# A nanobody against (+)-neomenthol dehydrogenase

Our target is (+)-neomenthol dehydrogenase from fabids, possibly just one domain of it: MHRWGSKETVVVVTGGNRGIGFEICRQLAGHGVTVVLTSRDESVGVESAKVLQEGGLMEVACHQLDILDPSSINQFADWLKENYGGLDILVSF

Our starting binder is a nanobody of 113 residues: QVQLQESGGGLVQAGGSLRLSCAASGNNIRYHAVGWYRQAPGKEREFVAAIGPTGVTKYADSVKGRFTISRDNAKNTVYLQMNSLKPEDTAVYYCASRLNKYWGQGTQVTVSS

Computed backbone of the complex, before any changes:
């Protein structure tokens, strides 16, 4: 499936700092997919993204996201729109 | 719309230094990887250096120890400090955001022997 009108495909992964979420971030970014790694704890998310970047996946971004907190969701959505134009796929655990 | 503008190129003697700048607009570069690439006449564009959103850096082997990439988030600008320049470094230097998604127009670096 091609991106429509050169639109970038943006995948957001919740719980991307550990376990299955982290591995999904690694594999998607390894195939050139634009990935935003999210975690409830910002500092843990940054460290996980840094590990992936040190492994060569330089474009993996991270942001705080708690899907049970409306304020966190609103802040993240605004950030996503401003920096990526929104999201195309959400992977949630 | 993301736009990138390179500057700081010029003519310099071998052994000299230059500092290239890549000023970005239309996005906040602190959240993205930014890289420098170069292209000599008749050659393919090649990777030089990159800096990721967490500050992780990567360099081509040919420039390690001589070039340093850095970022100033307040100015939305990425820099390439080039020291100990060699004639082989002569090329048009391009910056790119998101590694290869958005490109600048390039700045010429010429190193004379």
């Amino acid at each position: 499936m091609h991106r429509w009108g050169s639109k970038e495909t943006v995948v957001v992964v919740t719980g991307g700092n550990r376990g299955i979420g982290f591995e999904i971030c690694r594999q998607l970014a390894g195939h050139g997919v634009t990935v935003v790694l999210t975690s409830r704890d910002e500092s843990v998310g940054v460290e996980s993204a840094k590990v992936l970047q040190e492994g060569g996946l330089m474009e993996v971004a991270c942001h705080q996201l708690d899907i049970l907190d409306p304020s966190s969701i609103n802040q993240f959505a605004d950030w996503l729109k401003e920096n990526y134009g929104g999201l195309d796929i959400l992977v949630s655990f | 719309q993301v736009q990138l503008q390179e500057s700081g190129g010029g003519l310099v003697q071998a052994g000299g230094s230059l500092r290239l700048s890549c000023a970005a607009s239309g996005n906040n570069i602190r959240y993205h990887a930014v890289g420098w690439y170069r292209q000599a006449p008749g050659k393919e564009r090649e990777f030089v250096a990159a800096i990721g959103p967490t500050g992780v850096t990567k360099y081509a082997d040919s420039v390690k120890g001589r070039f340093t990439i850095s970022r100033d988030n307040a100015k939305n600008t990425v820099y390439l400090q080039m020291n100990s320049l060699k004639p082989e470094d002569t090329a048009v230097y391009y910056c790119a955001s998101r590694l290869n998604k958005y490109w600048g127009q390039g700045t010429q670096v010429t190193v004379s022997s």

Let's look at where they meet. The binder's CDR1 lies against W79, N83 and Y84 on one target helix. CDR2 lies along another, which carries K50, Q53 and E54, and reaches M58 in the loop beyond. CDR3 faces the target's acidic E8 and E59. Numbering runs sequentially along each chain, with no antibody scheme.

The complexes you'll meet are computer models, and every binding outcome is a prediction drawn from them. At each step we compare a variant with the working design, the best one so far.

## CDR1 and CDR2 between the target's helices

We begin with N28Y, in CDR1, where the asparagine only grazes the target's N83. Once this mutation is made, the binder is predicted to grip more loosely than the working design does. The tyrosine finds no lasting partner, and over in CDR2, T54 loses touch with the target's K50. The ring apparently adds bulk with nothing to rest on, so we keep the asparagine.

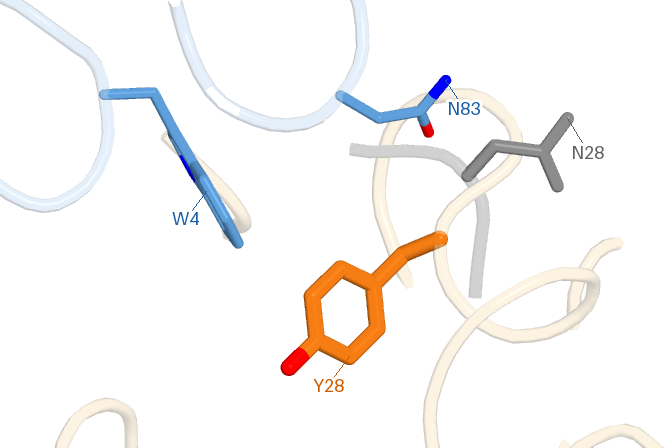
N28Y near the target's W4 and N83, with the old side chain in gray, the new one in orange and target residues in blue. Only one of the repeated predictions is pictured each time, with dashes for its possible hydrogen bonds; a bond that most other predictions lack is treated as absent in the text.

Next comes I51P, in CDR2, at an isoleucine that just brushes the target's M58. This substitution sharply reduces predicted affinity, and the model cannot place the binder reliably. So slight a contact hardly explains that. Proline restricts the backbone and removes its amide hydrogen, which may distort the start of the loop.

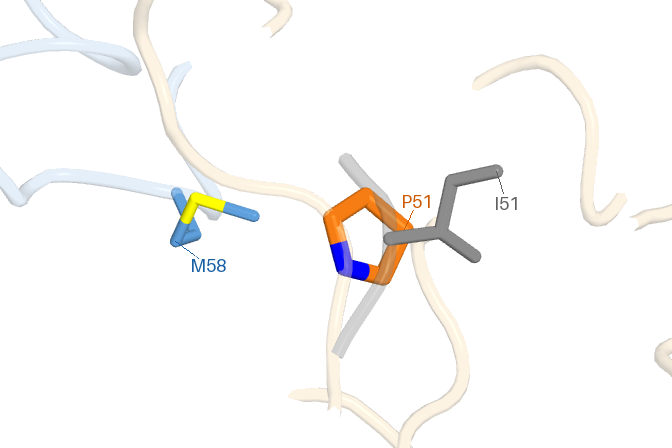
I51P, laid onto the earlier design's pose, beside the target's M58.

Now take P53E+R98S. The binder's P53 rests against the target's Q53, while R98, in CDR3, forms salt bridges to E8 and E59 and leans on Y84. The pair is worth a look because it impairs predicted binding. The glutamate reaches the target's A61 and C62, hydrogen-bonding to the C62 backbone, and CDR1 gains hydrogen bonds to N83 and Y84. Serine 98, however, holds nothing steadily. Losing the arginine's charge pairing may outweigh the gains, though we can't separate the two mutations.

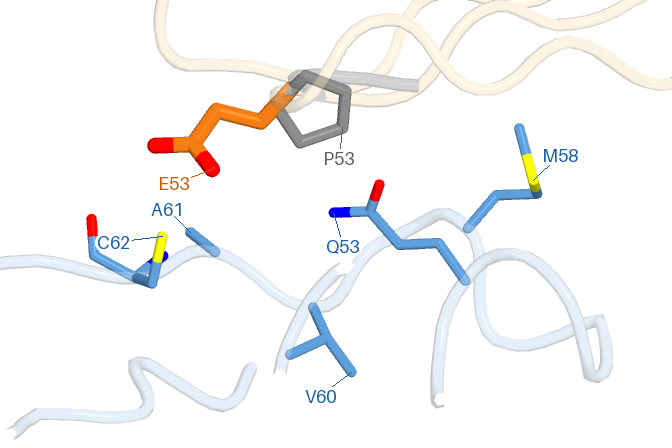
P53E with the target's Q53, M58, V60, A61 and C62.

Step four is Y31R+P53Y. The binder's Y31 lies against the target's W79, and P53 against Q53. Following these mutations, the modelled complex shows impaired binding. Yet the arginine makes a salt bridge to E42, hydrogen-bonds to the C62 backbone and touches H63 and W79, while the new tyrosine meets A49 and C62. These contacts don't explain the loss, and a busier interface need not be a better one. We still have our starting sequence.

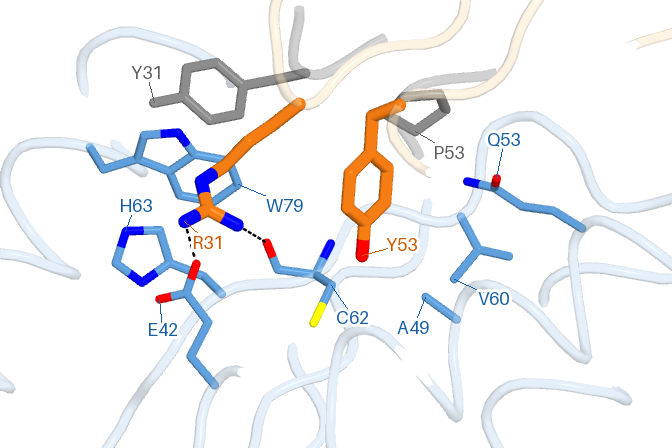
Y31R+P53Y among the target's E42, A49, Q53, V60, C62, H63 and W79.

## Around the target's Q53, M58 and E59

Consider G52S, in CDR2, where glycine makes only glancing contact with the target's Q53 and M58. For our notes, this variant is predicted to bind more tightly than the working design. The serine settles against both residues and hydrogen-bonds to Q53, although the neighboring proline loses its hold on that glutamine. A small hydroxyl-bearing side chain seems to fill the gap while giving the glutamine's amide a partner. We carry G52S forward.

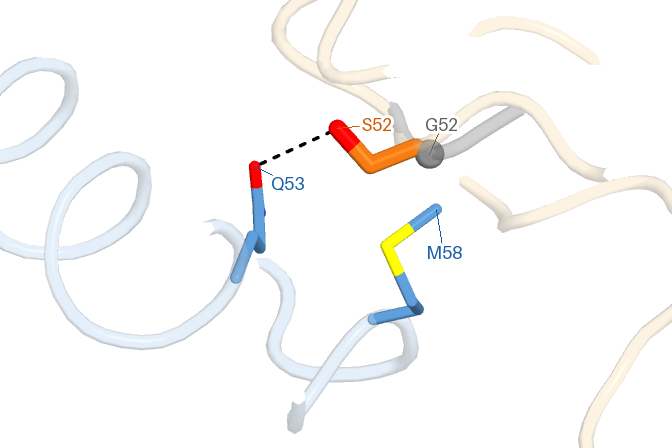
G52S beside the target's Q53 and M58.

Further along CDR2 we have K58Y, at a lysine that scarcely reaches the target's M58. With this mutation in place, we expect a looser grip than the working design's. The tyrosine lies against G56 and M58 of the target and hydrogen-bonds to the backbone at E54 and G56. Those contacts leave the result unexplained. Perhaps the lysine's charge is useful near an acidic surface.

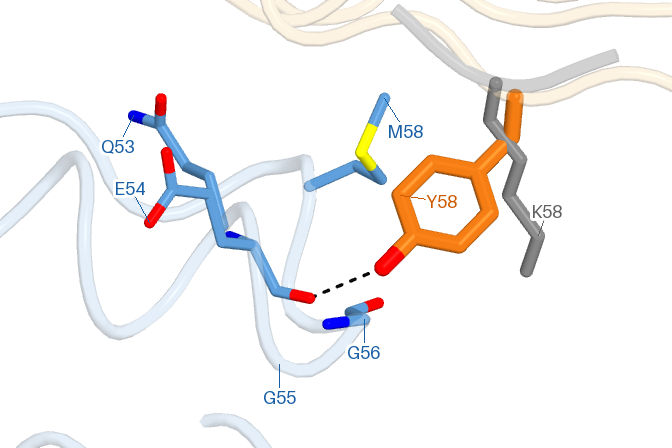
K58Y with the target's Q53, E54, G55, G56 and M58.

Step seven combines S52L+L99D. The binder's S52 holds Q53 and M58, while L99, in CDR3, rests on the target's E59 and hydrogen-bonds to it through the backbone. These substitutions greatly reduce predicted affinity, and no trustworthy binding arrangement emerges. Leucine may crowd the serine's niche, and aspartate would put negative charge beside E59. Either could be responsible.

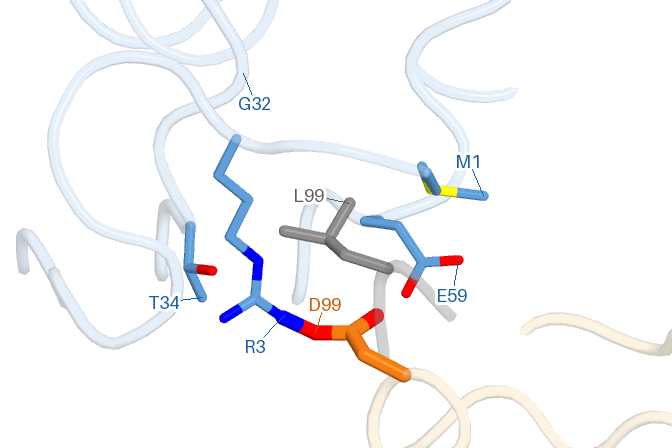
L99D with the target's M1, R3, G32, T34 and E59.

Then comes K58F+L99W, replacing the lysine at the fringe of M58 and the leucine against E59. This pair deserves a look because it weakens modelled binding. The phenylalanine meets the target's G56 and M58, and the tryptophan keeps the backbone bond to E59 while reaching G32. Again the contacts offer no clear cause. Both variants with a ring at binder position 58 give up a positive charge, but here the tryptophan may matter too. G52S remains our only retained mutation.

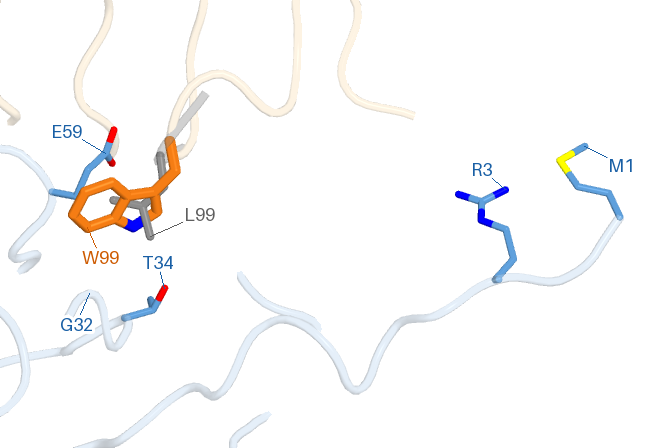
L99W with the target's M1, R3, G32, T34 and E59.

## CDR1 against the target's W79, N83 and Y84

We turn to H32D+A33L. The binder's H32 nestles against the target's N83 and Y84, and A33 against E59. After these mutations, the complex shows severely impaired predicted binding, with no dependable placement of the binder. Aspartate brings negative charge toward an already acidic region, and leucine may need more room than alanine leaves. Both explanations are tentative.

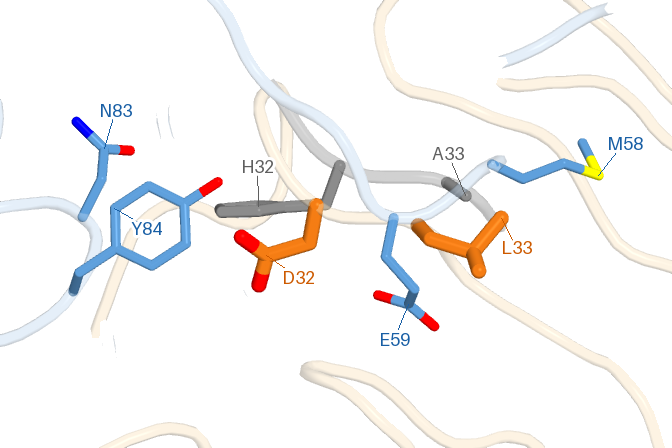
H32D+A33L near the target's M58, E59, N83 and Y84.

Now H32L alone changes that same histidine beside N83 and Y84. Our entry for this variant says it is predicted to bind less tightly than the working design. The leucine keeps no stable contact, and the binder's R98 loses its salt bridge to E8. This time we can assign the effect to one position. Histidine's flat, polar ring probably suits the neighboring amide and aromatic ring better than a branched hydrocarbon does.

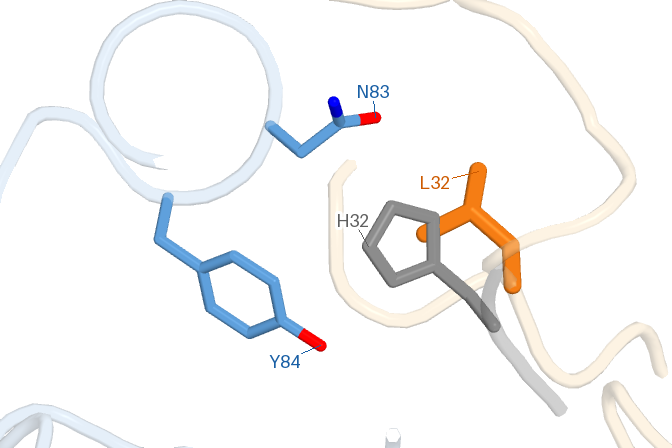
H32L beside the target's N83 and Y84.

What about H32Y+R98Y? Both original residues touch the target's Y84 and N83, the arginine through a hydrogen bond to the N83 backbone, and R98 also pairs with E8. Once both become tyrosine, the predicted grip is far looser than the working design's. The model settles on no convincing complex. Two bulky rings may compete for space near Y84, and a salt bridge is sacrificed, but we can't apportion the damage.

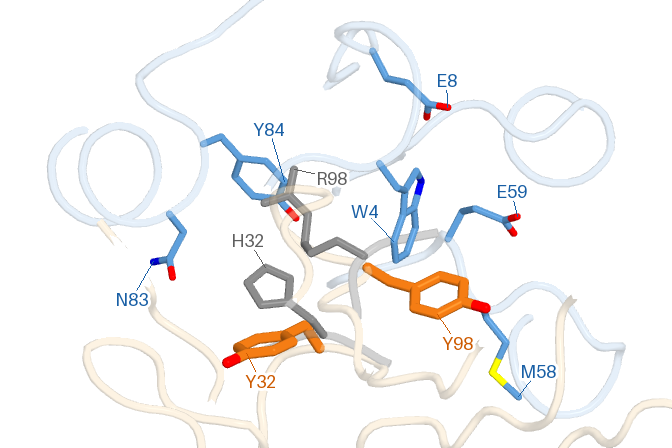
H32Y+R98Y with the target's W4, E8, M58, E59, N83 and Y84.

Step twelve is Y31L, at the tyrosine resting on the target's W79. This substitution is about neutral for predicted affinity. The leucine touches W79, N83 and Y84, and the binder shifts. Its N28 now hydrogen-bonds to N83 and its H32 to E59, while V56 leaves M58 and R98 leaves N83 and Y84. Gains and losses seem to cancel, suggesting that W79 accepts more than one hydrophobic partner. We stay with tyrosine.

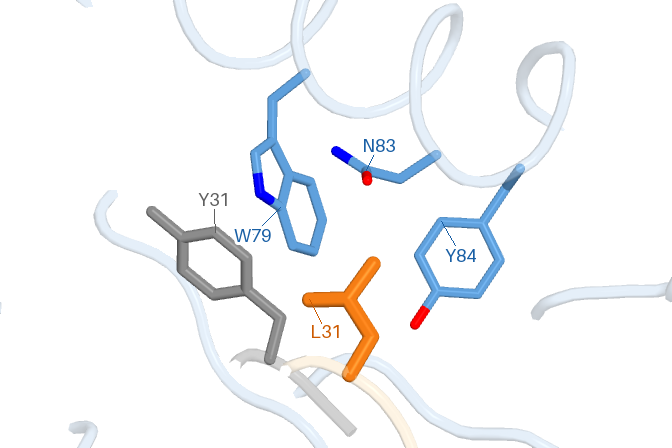
Y31L against the target's W79, N83 and Y84.

## The Q53 helix and the charged flanks

Here is P53S+K101R. In the working design, P53 only skims the target's Q53, M58 and V60, and K101, in CDR3, hardly reaches E8. The pair merits a look because it greatly improves predicted binding. The new serine hydrogen-bonds to Q53, and the arginine forms a salt bridge with E8. A short polar side chain plausibly suits the glutamine, while arginine's broad charged tip may reach the carboxylate more readily than lysine's does. Neither mutation is tested alone, so we credit them jointly and carry both forward with G52S.

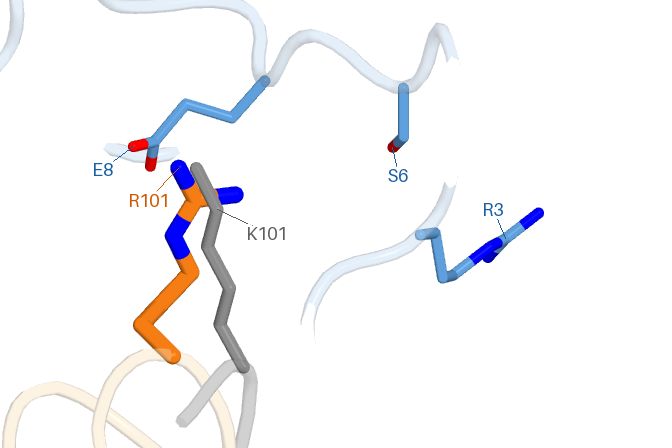
K101R with the target's R3, S6 and E8.

Next is R30Y+V56W. The binder's R30, in CDR1, has a salt bridge to the target's E42, and V56, in CDR2, fits against K50, Q53, E54 and M58. Following these mutations, modelled binding is much poorer. The tyrosine only grazes E42, and the tryptophan retains E54 and M58 but leaves K50 and Q53. The binder's A33 gains M58 as H32 loses its close fit with N83. The lost charge pair and an oversized ring are both plausible causes.

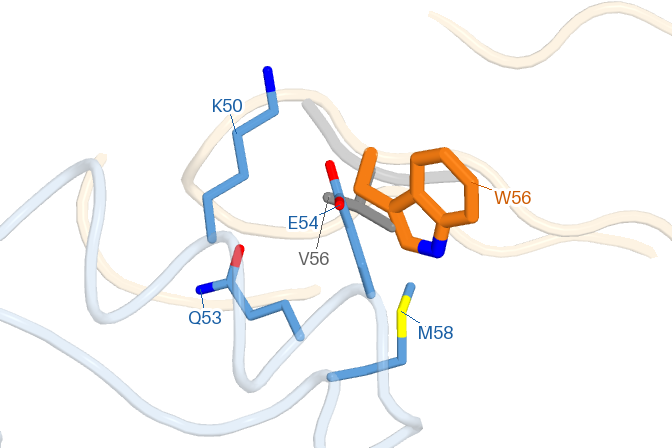
V56W beside the target's K50, Q53, E54 and M58.

Now consider H32K+S52A. The histidine lies against the target's N83 and Y84 and hydrogen-bonds to N83, while the serine touches M58 and hydrogen-bonds to Q53. We note this variant as a weaker predicted binder than the working design. Lysine keeps Y84 and bonds to the N83 backbone, and alanine still touches Q53 and M58 but has no hydroxyl to offer. The binder's Y31 gains a backbone bond to Y84, and V56 loses M58. The result fits a role for the serine's hydrogen bond, although the histidine's replacement could also account for it.

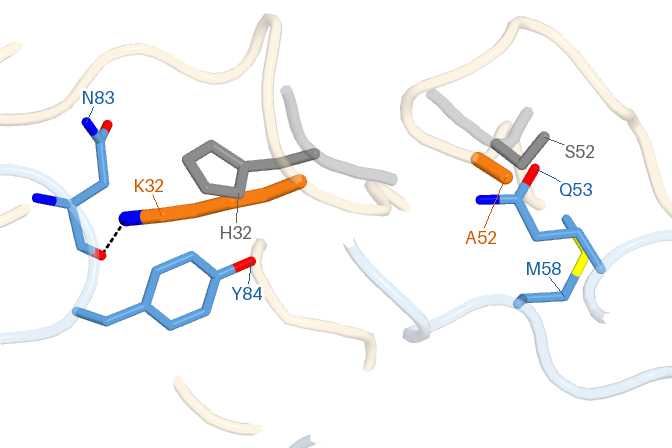
H32K+S52A with the target's Q53, M58, N83 and Y84.

Take V56E, at the valine seated among the target's K50, Q53, E54 and M58. Once it is made, the binder is expected to hold on far more loosely than the working design does. The glutamate touches K50, but it also sits close to the like-charged E54 and gives up Q53 and M58. Again A33 gains M58 while H32 slips against N83. Repulsion probably contributes, and together with the tryptophan variant, this suggests a spot suited to a compact, nonpolar side chain.

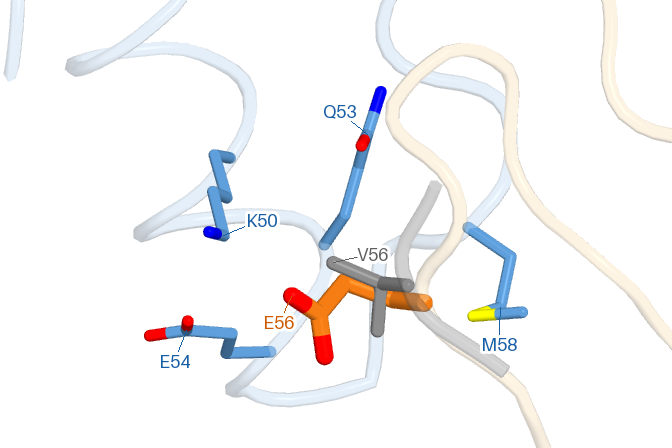
V56E beside the target's K50, Q53, E54 and M58.

## What this target asks of a binder

Our best design is G52S+P53S+K101R, with far better predicted binding than the start and a confidently modelled interface: QVQLQESGGGLVQAGGSLRLSCAASGNNIRYHAVGWYRQAPGKEREFVAAISSTGVTKYADSVKGRFTISRDNAKNTVYLQMNSLKPEDTAVYYCASRLNRYWGQGTQVTVSS

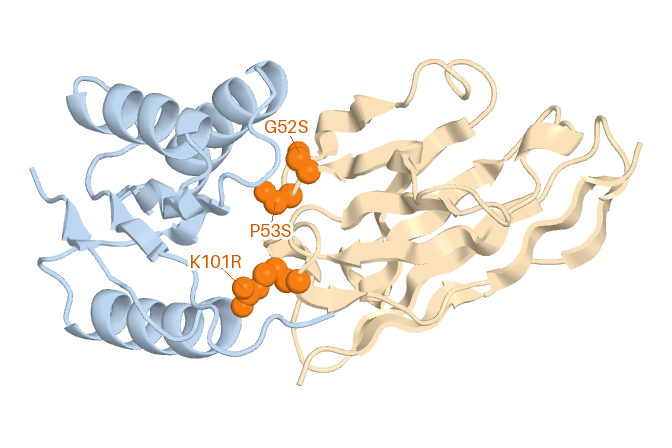
The whole final complex, with the target in pale blue, the binder in pale orange and the side chains that differ from the start as orange spheres.

The predictions favor small hydrogen-bonding side chains around the target's Q53, supplied by the binder's S52, S53 and T54, with a compact valine at 56 beside them. They favor positive charge opposite the target's acids, with R98 and R101 at E8 and R30 at E42, though these arginines are only ever changed alongside another residue. In CDR1 they favor histidine at 32 against N83 and Y84, and either tyrosine or leucine at 31 against W79. Leucine 99 completes the interface at E59.

They argue against proline at binder position 51, negative charge facing the target's E54, and tyrosine at 28 or 58. More tentatively, they discourage bulk at 33, 52, 53 and 56, and an acid beside E59. Above all, they favor side chains that match their partners in size and charge over those that simply touch more of the target.